# A minibinder against a plasmid stabilization system protein

The surface that this binder covers on its target, a plasmid stabilization system protein from Alphaproteobacteria, includes helices whose exposed hydrophobic side chains are bordered by acidic ones. It continues across neighboring strands and loops to the C-terminal tail.

Target sequence: MTEERFEVELTQGAEDDLETIHVYLAEHRSAEAAESLLDAFLEKIHTLERYPDRGSIPKELETLGIREFRQVLLDPYRLIYRVIGSKVFILVIADGRRDMQALLERRLLAR

Starting binder, 66 residues: QRLRDLPREERREAVMDMYDERLEERLERETGRGAEEVAERRARRYSDPSVLRYARENGLPVYVAQ

Backbone model:
Amino acid sequence: MTEERFEVELTQGAEDDLETIHVYLAEHRSAEAAESLLDAFLEKIHTLERYPDRGSIPKELETLGIREFRQVLLDPYRLIYRVIGSKVFILVIADGRRDMQALLERRLLAR
Amino acid sequence: QRLRDLPREERREAVMDMYDERLEERLERETGRGAEEVAERRARRYSDPSVLRYARENGLPVYVAQ
């Protein structure tokens, strides 16, 4: 096996998600909580750079026969991504306690 | 001035700058090339379209609901 690494990129939608979560935590919890989120998110990105194939398939999509997306957890958030060539594209970052089926259908399956 | 008072695009950029600062610190510890690597990734990020557009340009399948 080569030692090739994946480059992780966020889509504009995922950047919007991260901004929304960060601003929410800074306003409603603390600056420390918002900074801790970024630290934890960066650690998940670091893992995806090496082992992007280890994420699970979102059950909401698998029941629809859709298997091209994967996810990792940053509790309570789910990071939904897709591997294309040597890149990992983060598509959605969302609180997993929401109605995830409606969210993922809206964000990934329609425009 | 609070982040929430900025236009959405400026808020996103501010948060992504914070992300990039942390990434730079990590890459500097690991490789000694943190600033260069982040600048290269940032240039690609702002010059590239969304994930969906990128997938189309490379002939990858678009999403299908069953």

All structures and outcomes here are computed predictions about the interface, not measurements. Each design is made from the best one so far, called the reference, and compared with it. Substitutions are always in the binder.

## 1. Val64→Ile

Val64, in the binder's terminal loop, has no steady target contact. With isoleucine, predicted affinity falls sharply. No reliable binding pose emerges, and the contacts do not explain why.

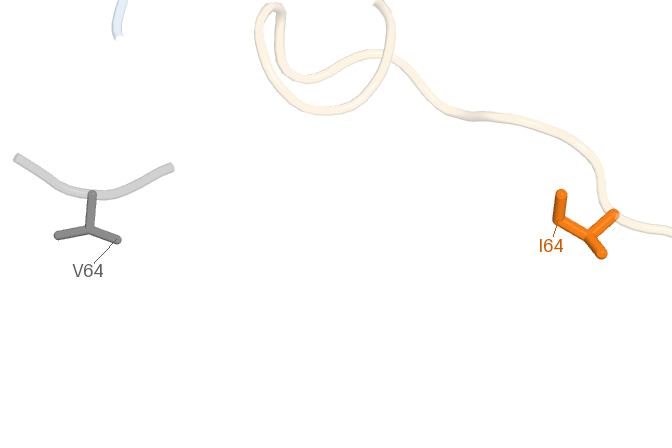
Val64→Ile overlaid on the reference pose, old side chain gray and new orange, with no target residue (blue in close-ups) near enough to draw. Each close-up shows one of several predicted models, with close polar atoms joined by dashes; the text follows the consensus of the predictions, so the two can differ.

## 2. Arg44→Asp/Leu60→Ile

Arg44 forms a salt bridge with target Glu7, close to target Lys87, while Leu60 rests on target Ile84. The double substitution gives a poorer predicted binder of uncertain placement. Aspartate may repel Glu7, but neither change is tested alone.

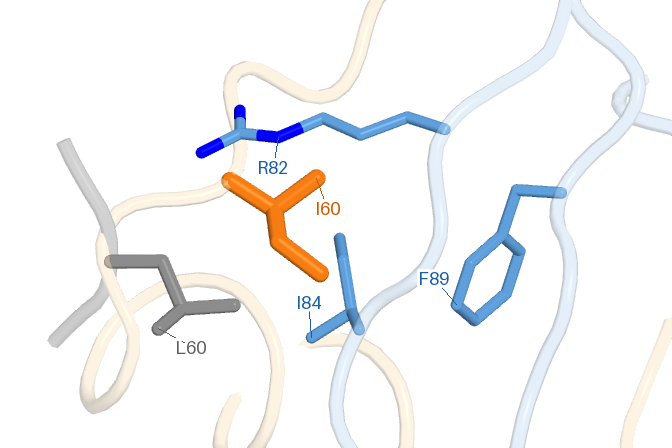
Leu60→Ile overlaid on the reference pose, with target Arg82, Ile84 and Phe89.

## 3. Arg41→Asn

Arg41, in the binder's second helix, only grazes target Glu7 and Glu49. Predicted affinity is lower with asparagine, and the pose is uncertain. Even a loosely held positive charge may help near these carboxylates.

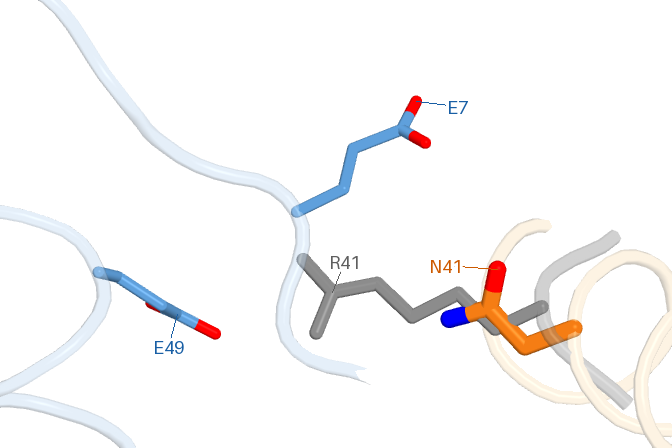
Arg41→Asn with target Glu7 and Glu49.

## 4. Leu3→Phe/Arg45→Val

Both positions lie in loops, Leu3 against target Val23 and Arg45 paired with target Glu15. The combination is computed to be strongly unfavorable, leaving no dependable pose. Either the added bulk or the lost charge could be responsible.

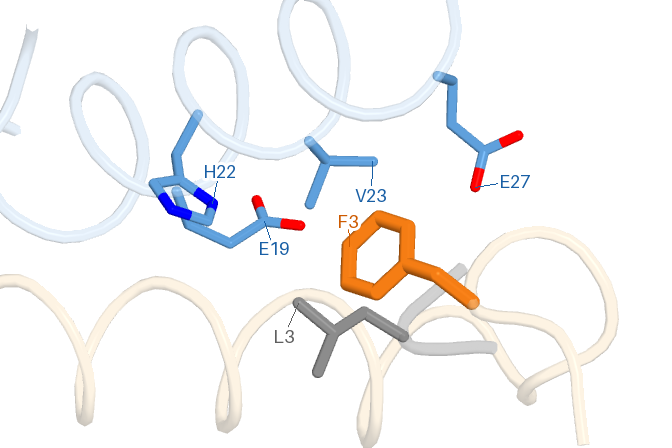
Leu3→Phe overlaid on the reference pose, with target Glu19, His22, Val23 and Glu27.

## 5. Met18→Ile/Arg41→Ser

Met18, in the binder's first helix, lies against target His22 and Leu38, and Arg41 skirts target Glu7 and Glu49. This design is a much poorer predicted binder and cannot be placed reliably. Branched isoleucine may fit less well than flexible methionine, though losing Arg41 could also contribute.

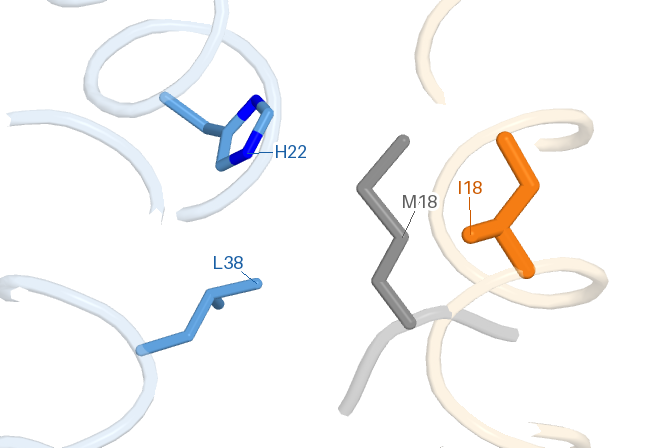
Met18→Ile overlaid on the reference pose, with target His22 and Leu38.

## 6. Arg26→Asn

Farther along that helix, Arg26 leans on target His46 and forms a salt bridge with target Glu49. Predicted affinity falls steeply with asparagine. Its contacts are uncertain, but a short, neutral amide cannot preserve the ion pair.

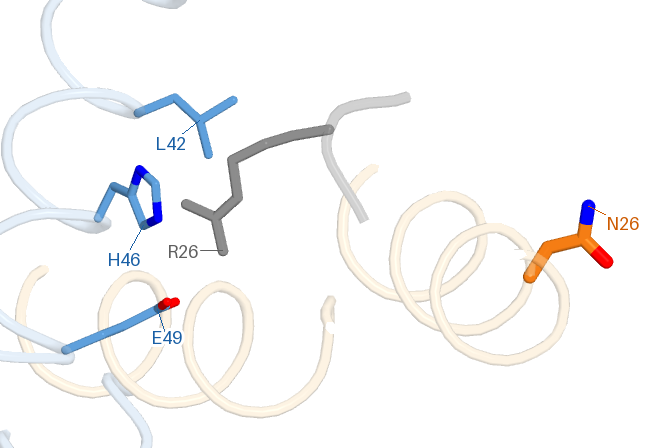
Arg26→Asn overlaid on the reference pose, with target Leu42, His46 and Glu49.

## 7. Arg26→Leu

Leucine, hydrophobic and well suited to helices, now replaces the arginine beside target His46 and Glu49. Predicted affinity is again far lower, with no trustworthy pose. Together, the two replacements suggest that this position needs arginine's charge, its reach, or both.

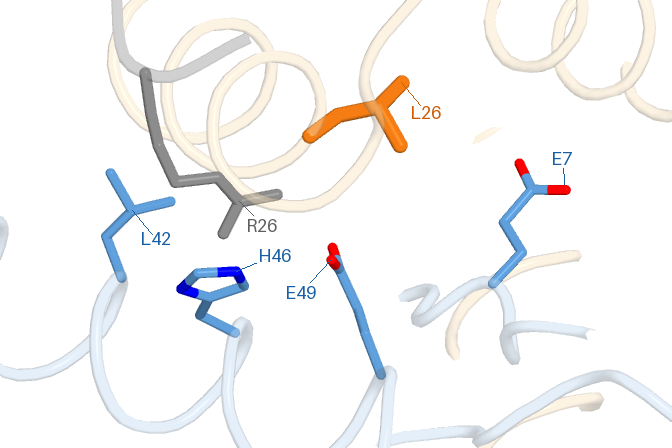
Arg26→Leu overlaid on the reference pose, with target Glu7, Leu42, His46 and Glu49.

## 8. Tyr19→Met

Tyr19 projects from the first helix onto target Phe41 and Leu42. Methionine is computed to be highly unfavorable, and the binding geometry becomes uncertain. A broad, rigid ring probably covers this hydrophobic patch better than a slender chain.

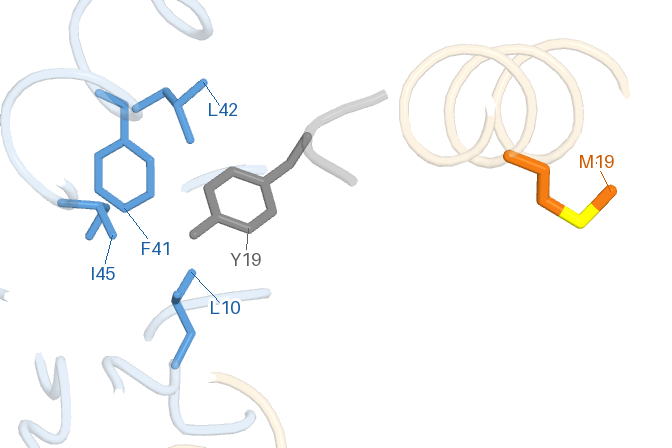
Tyr19→Met overlaid on the reference pose, with target Leu10, Phe41, Leu42 and Ile45.

## 9. Pro49→Glu/Val64→Leu

Neither Pro49, in the third helix, nor Val64 touches the target consistently. Predicted affinity rises, and this design becomes the reference.

Leu64 now meets target Ala110, while Glu49 finds no steady partner. Elsewhere, binder Leu52 also reaches Ala110, binder Asp48 hydrogen-bonds to target Thr11, and binder Pro61 contacts target Glu68. Binder Arg8 loses its salt bridge to target Glu19, and binder Met16 leaves target Leu10. Closer packing against the target's tail may explain the gain, but neither substitution can be credited alone.

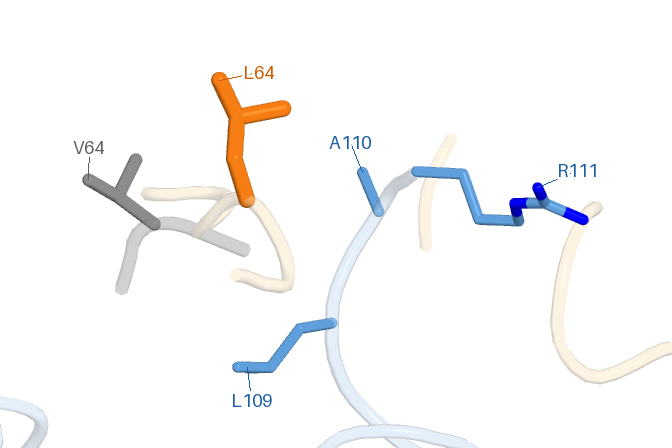
Val64→Leu with target Leu109, Ala110 and Arg111.

## 10. Arg22→Pro/Arg56→Gln

Arg22 forms salt bridges with target Glu35 and Asp39 and lies across target Leu38 and Leu42, whereas Arg56 has no steady contact. The result is a far poorer predicted binder with no reliable pose. Proline is the likelier cause, since it removes the charge and tends to disrupt a helix, although its effect is not isolated.

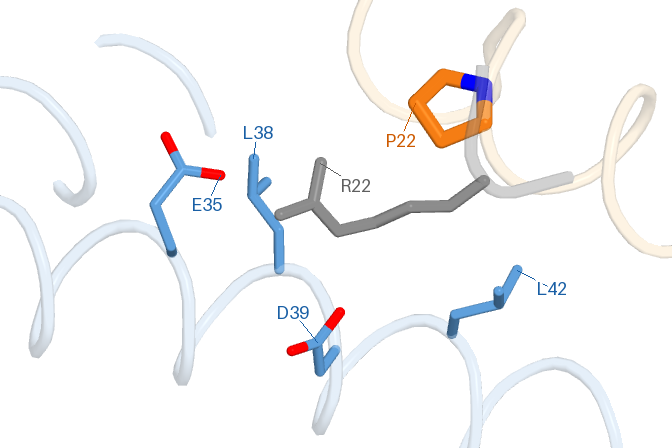
Arg22→Pro overlaid on the reference pose, with target Glu35, Leu38, Asp39 and Leu42.

## 11. Val15→Ala/Pro61→Phe

Val15, in the first helix, nestles among target Leu18, Glu19 and His22. Pro61 touches target Glu68 and makes a backbone hydrogen bond to target Arg82. Predicted affinity is much lower with both replaced, and the new contacts cannot be assigned. Alanine may leave a gap, and the terminal loop may miss proline's rigidity.

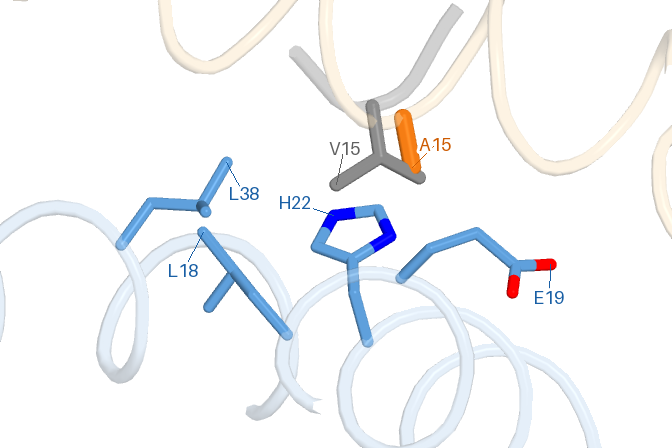
Val15→Ala with target Leu18, Glu19, His22 and Leu38.

## 12. Leu60→Tyr

Leu60, in the terminal loop, rests on Ile84 in a target strand. Tyrosine makes a better predicted binder and is carried forward. It keeps that contact and adds a hydrogen bond to the backbone of target Gly85, although binder Arg41 loses a salt bridge to target Glu7. A ring tipped with a hydroxyl seems suited to a hydrophobic spot beside exposed backbone.

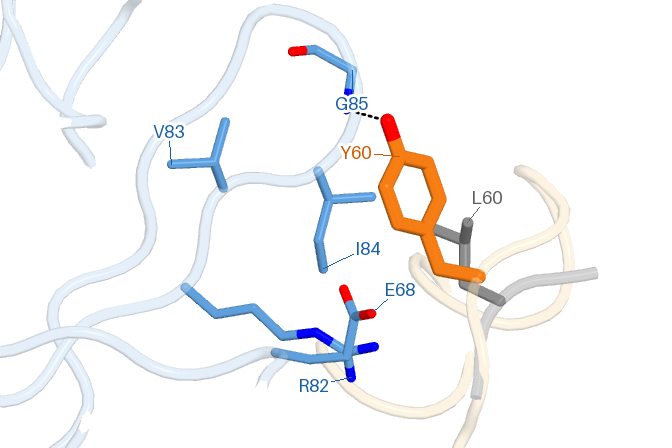
Leu60→Tyr with target Glu68, Arg82, Val83, Ile84 and Gly85.

## 13. Glu37→Ala/Arg53→Ala

Glu37 and Arg53, in the second and third helices, make no lasting target contact. Replacing both is computed to be favorable, and the reference takes on both alanines. Neither engages the target, so contacts do not explain the gain. Alanine's preference for helices might steady the fold.

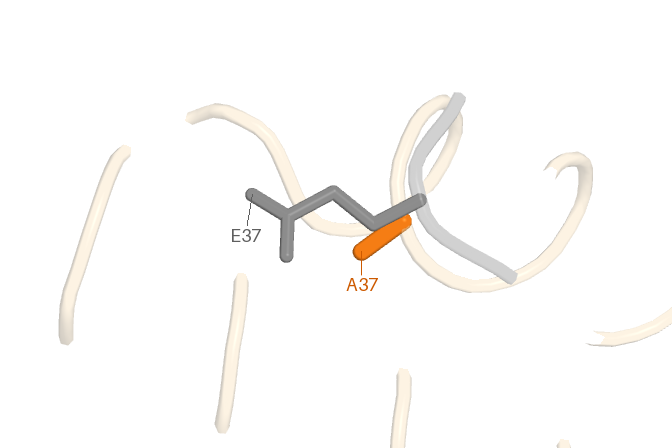
Glu37→Ala, with no target residue near enough to draw.

## 14. Tyr60→Gln/Leu64→Val

Tyr60 engages target Ile84 and Gly85, and Leu64 touches target Ala110. Predicted affinity is about the same, so the reference stands. Both new side chains merely brush the target. Other contacts may compensate: binder Asn58 and Ala65 reach target Ile84 and Leu109, respectively, and binder Tyr63 hydrogen-bonds to target Glu68.

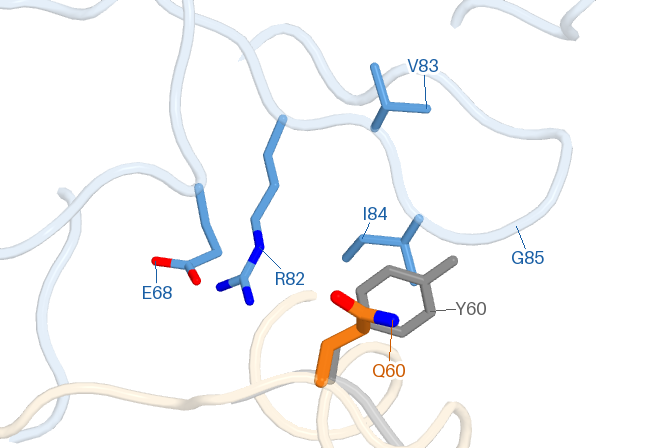
Tyr60→Gln with target Glu68, Arg82, Val83, Ile84 and Gly85.

## 15. Leu52→Gln/Leu64→Val

Leu52, in the third helix, and Leu64 both lie against target Ala110. The pair of substitutions is computed to be roughly neutral and is not retained. Both replacements still reach Ala110, suggesting a tolerant site. Binder Ala55 and Tyr63 gain contact with target Ile84 and Phe69, respectively, while binder Asp48 loses a salt bridge to target Arg107.

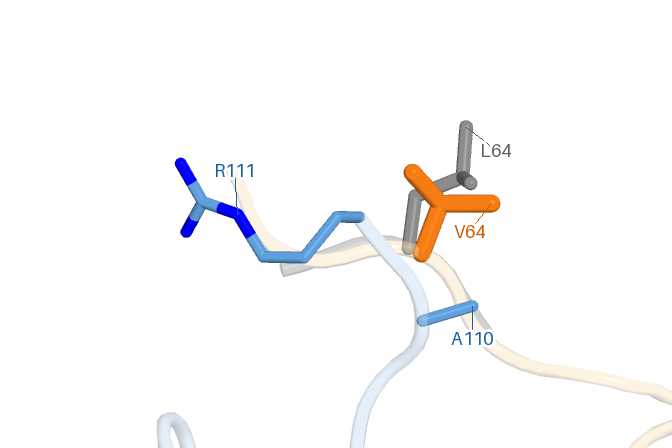
Leu64→Val with target Ala110 and Arg111.

## 16. Tyr63→Trp

Tyr63 sits against target Ile66 and Glu68, and its backbone hydrogen-bonds to that of target Ala110. With tryptophan, predicted affinity falls greatly.

The larger residue adds contact with target Phe69 and a hydrogen bond to Glu68, and binder Ala55 and Tyr60 gain packing at target Ile84 and Gly85. However, the backbone bond disappears, as do the contacts of binder Leu3, Asp48 and Leu52 with target Val23, Arg107 and Ala110, respectively. Accommodating the indole may loosen the hold on the target's tail.

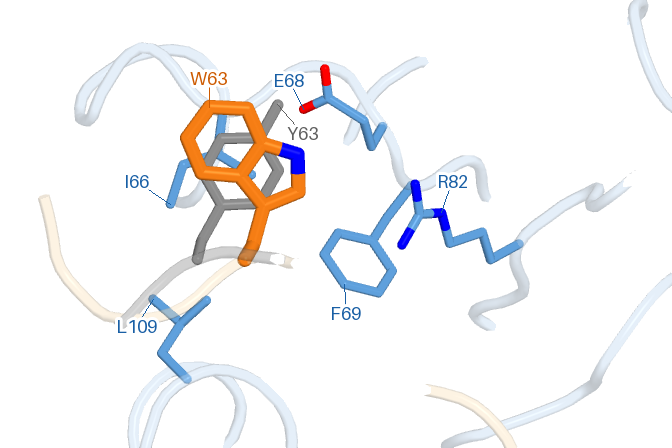
Tyr63→Trp with target Ile66, Glu68, Phe69, Arg82 and Leu109.

## What the target wants

Design 13 is the best overall, carrying Glu37→Ala/Pro49→Glu/Arg53→Ala/Leu60→Tyr/Val64→Leu. Its interface is confidently modelled, and its predicted affinity is far higher than that of the starting binder.

Final sequence: QRLRDLPREERREAVMDMYDERLEERLERETGRGAEAVAERRARRYSDESVLAYARENGYPVYLAQ

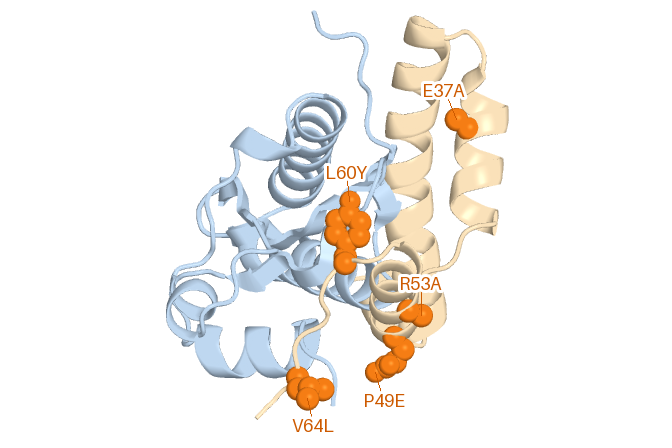
The final complex, with the target pale blue, the binder pale orange and side chains that differ from the start as orange spheres.

The predictions favor a first helix that covers the target's hydrophobic patches with Val15, Met18 and aromatic Tyr19, and meets the surrounding carboxylates with Arg8, Arg11, Arg12, Arg22 and Arg26. Single substitutions support Tyr19 and Arg26, along with Arg41 in the second helix. The case for the others rests on modelled contacts or paired changes.

On the target's strands, the predictions favor hydrophobic cover from binder Val51 and Tyr54, with tyrosine preferred to leucine at position 60. Along its tail, they favor binder Tyr63 and backbone pairing with target Ala110, while binder positions 52 and 64 allow some variation.

They argue against removing positive charge near the acidic patches, placing proline in the first helix, shrinking that helix's packing side chains, or using tryptophan at 63 or, at least in the starting binder, isoleucine at 64.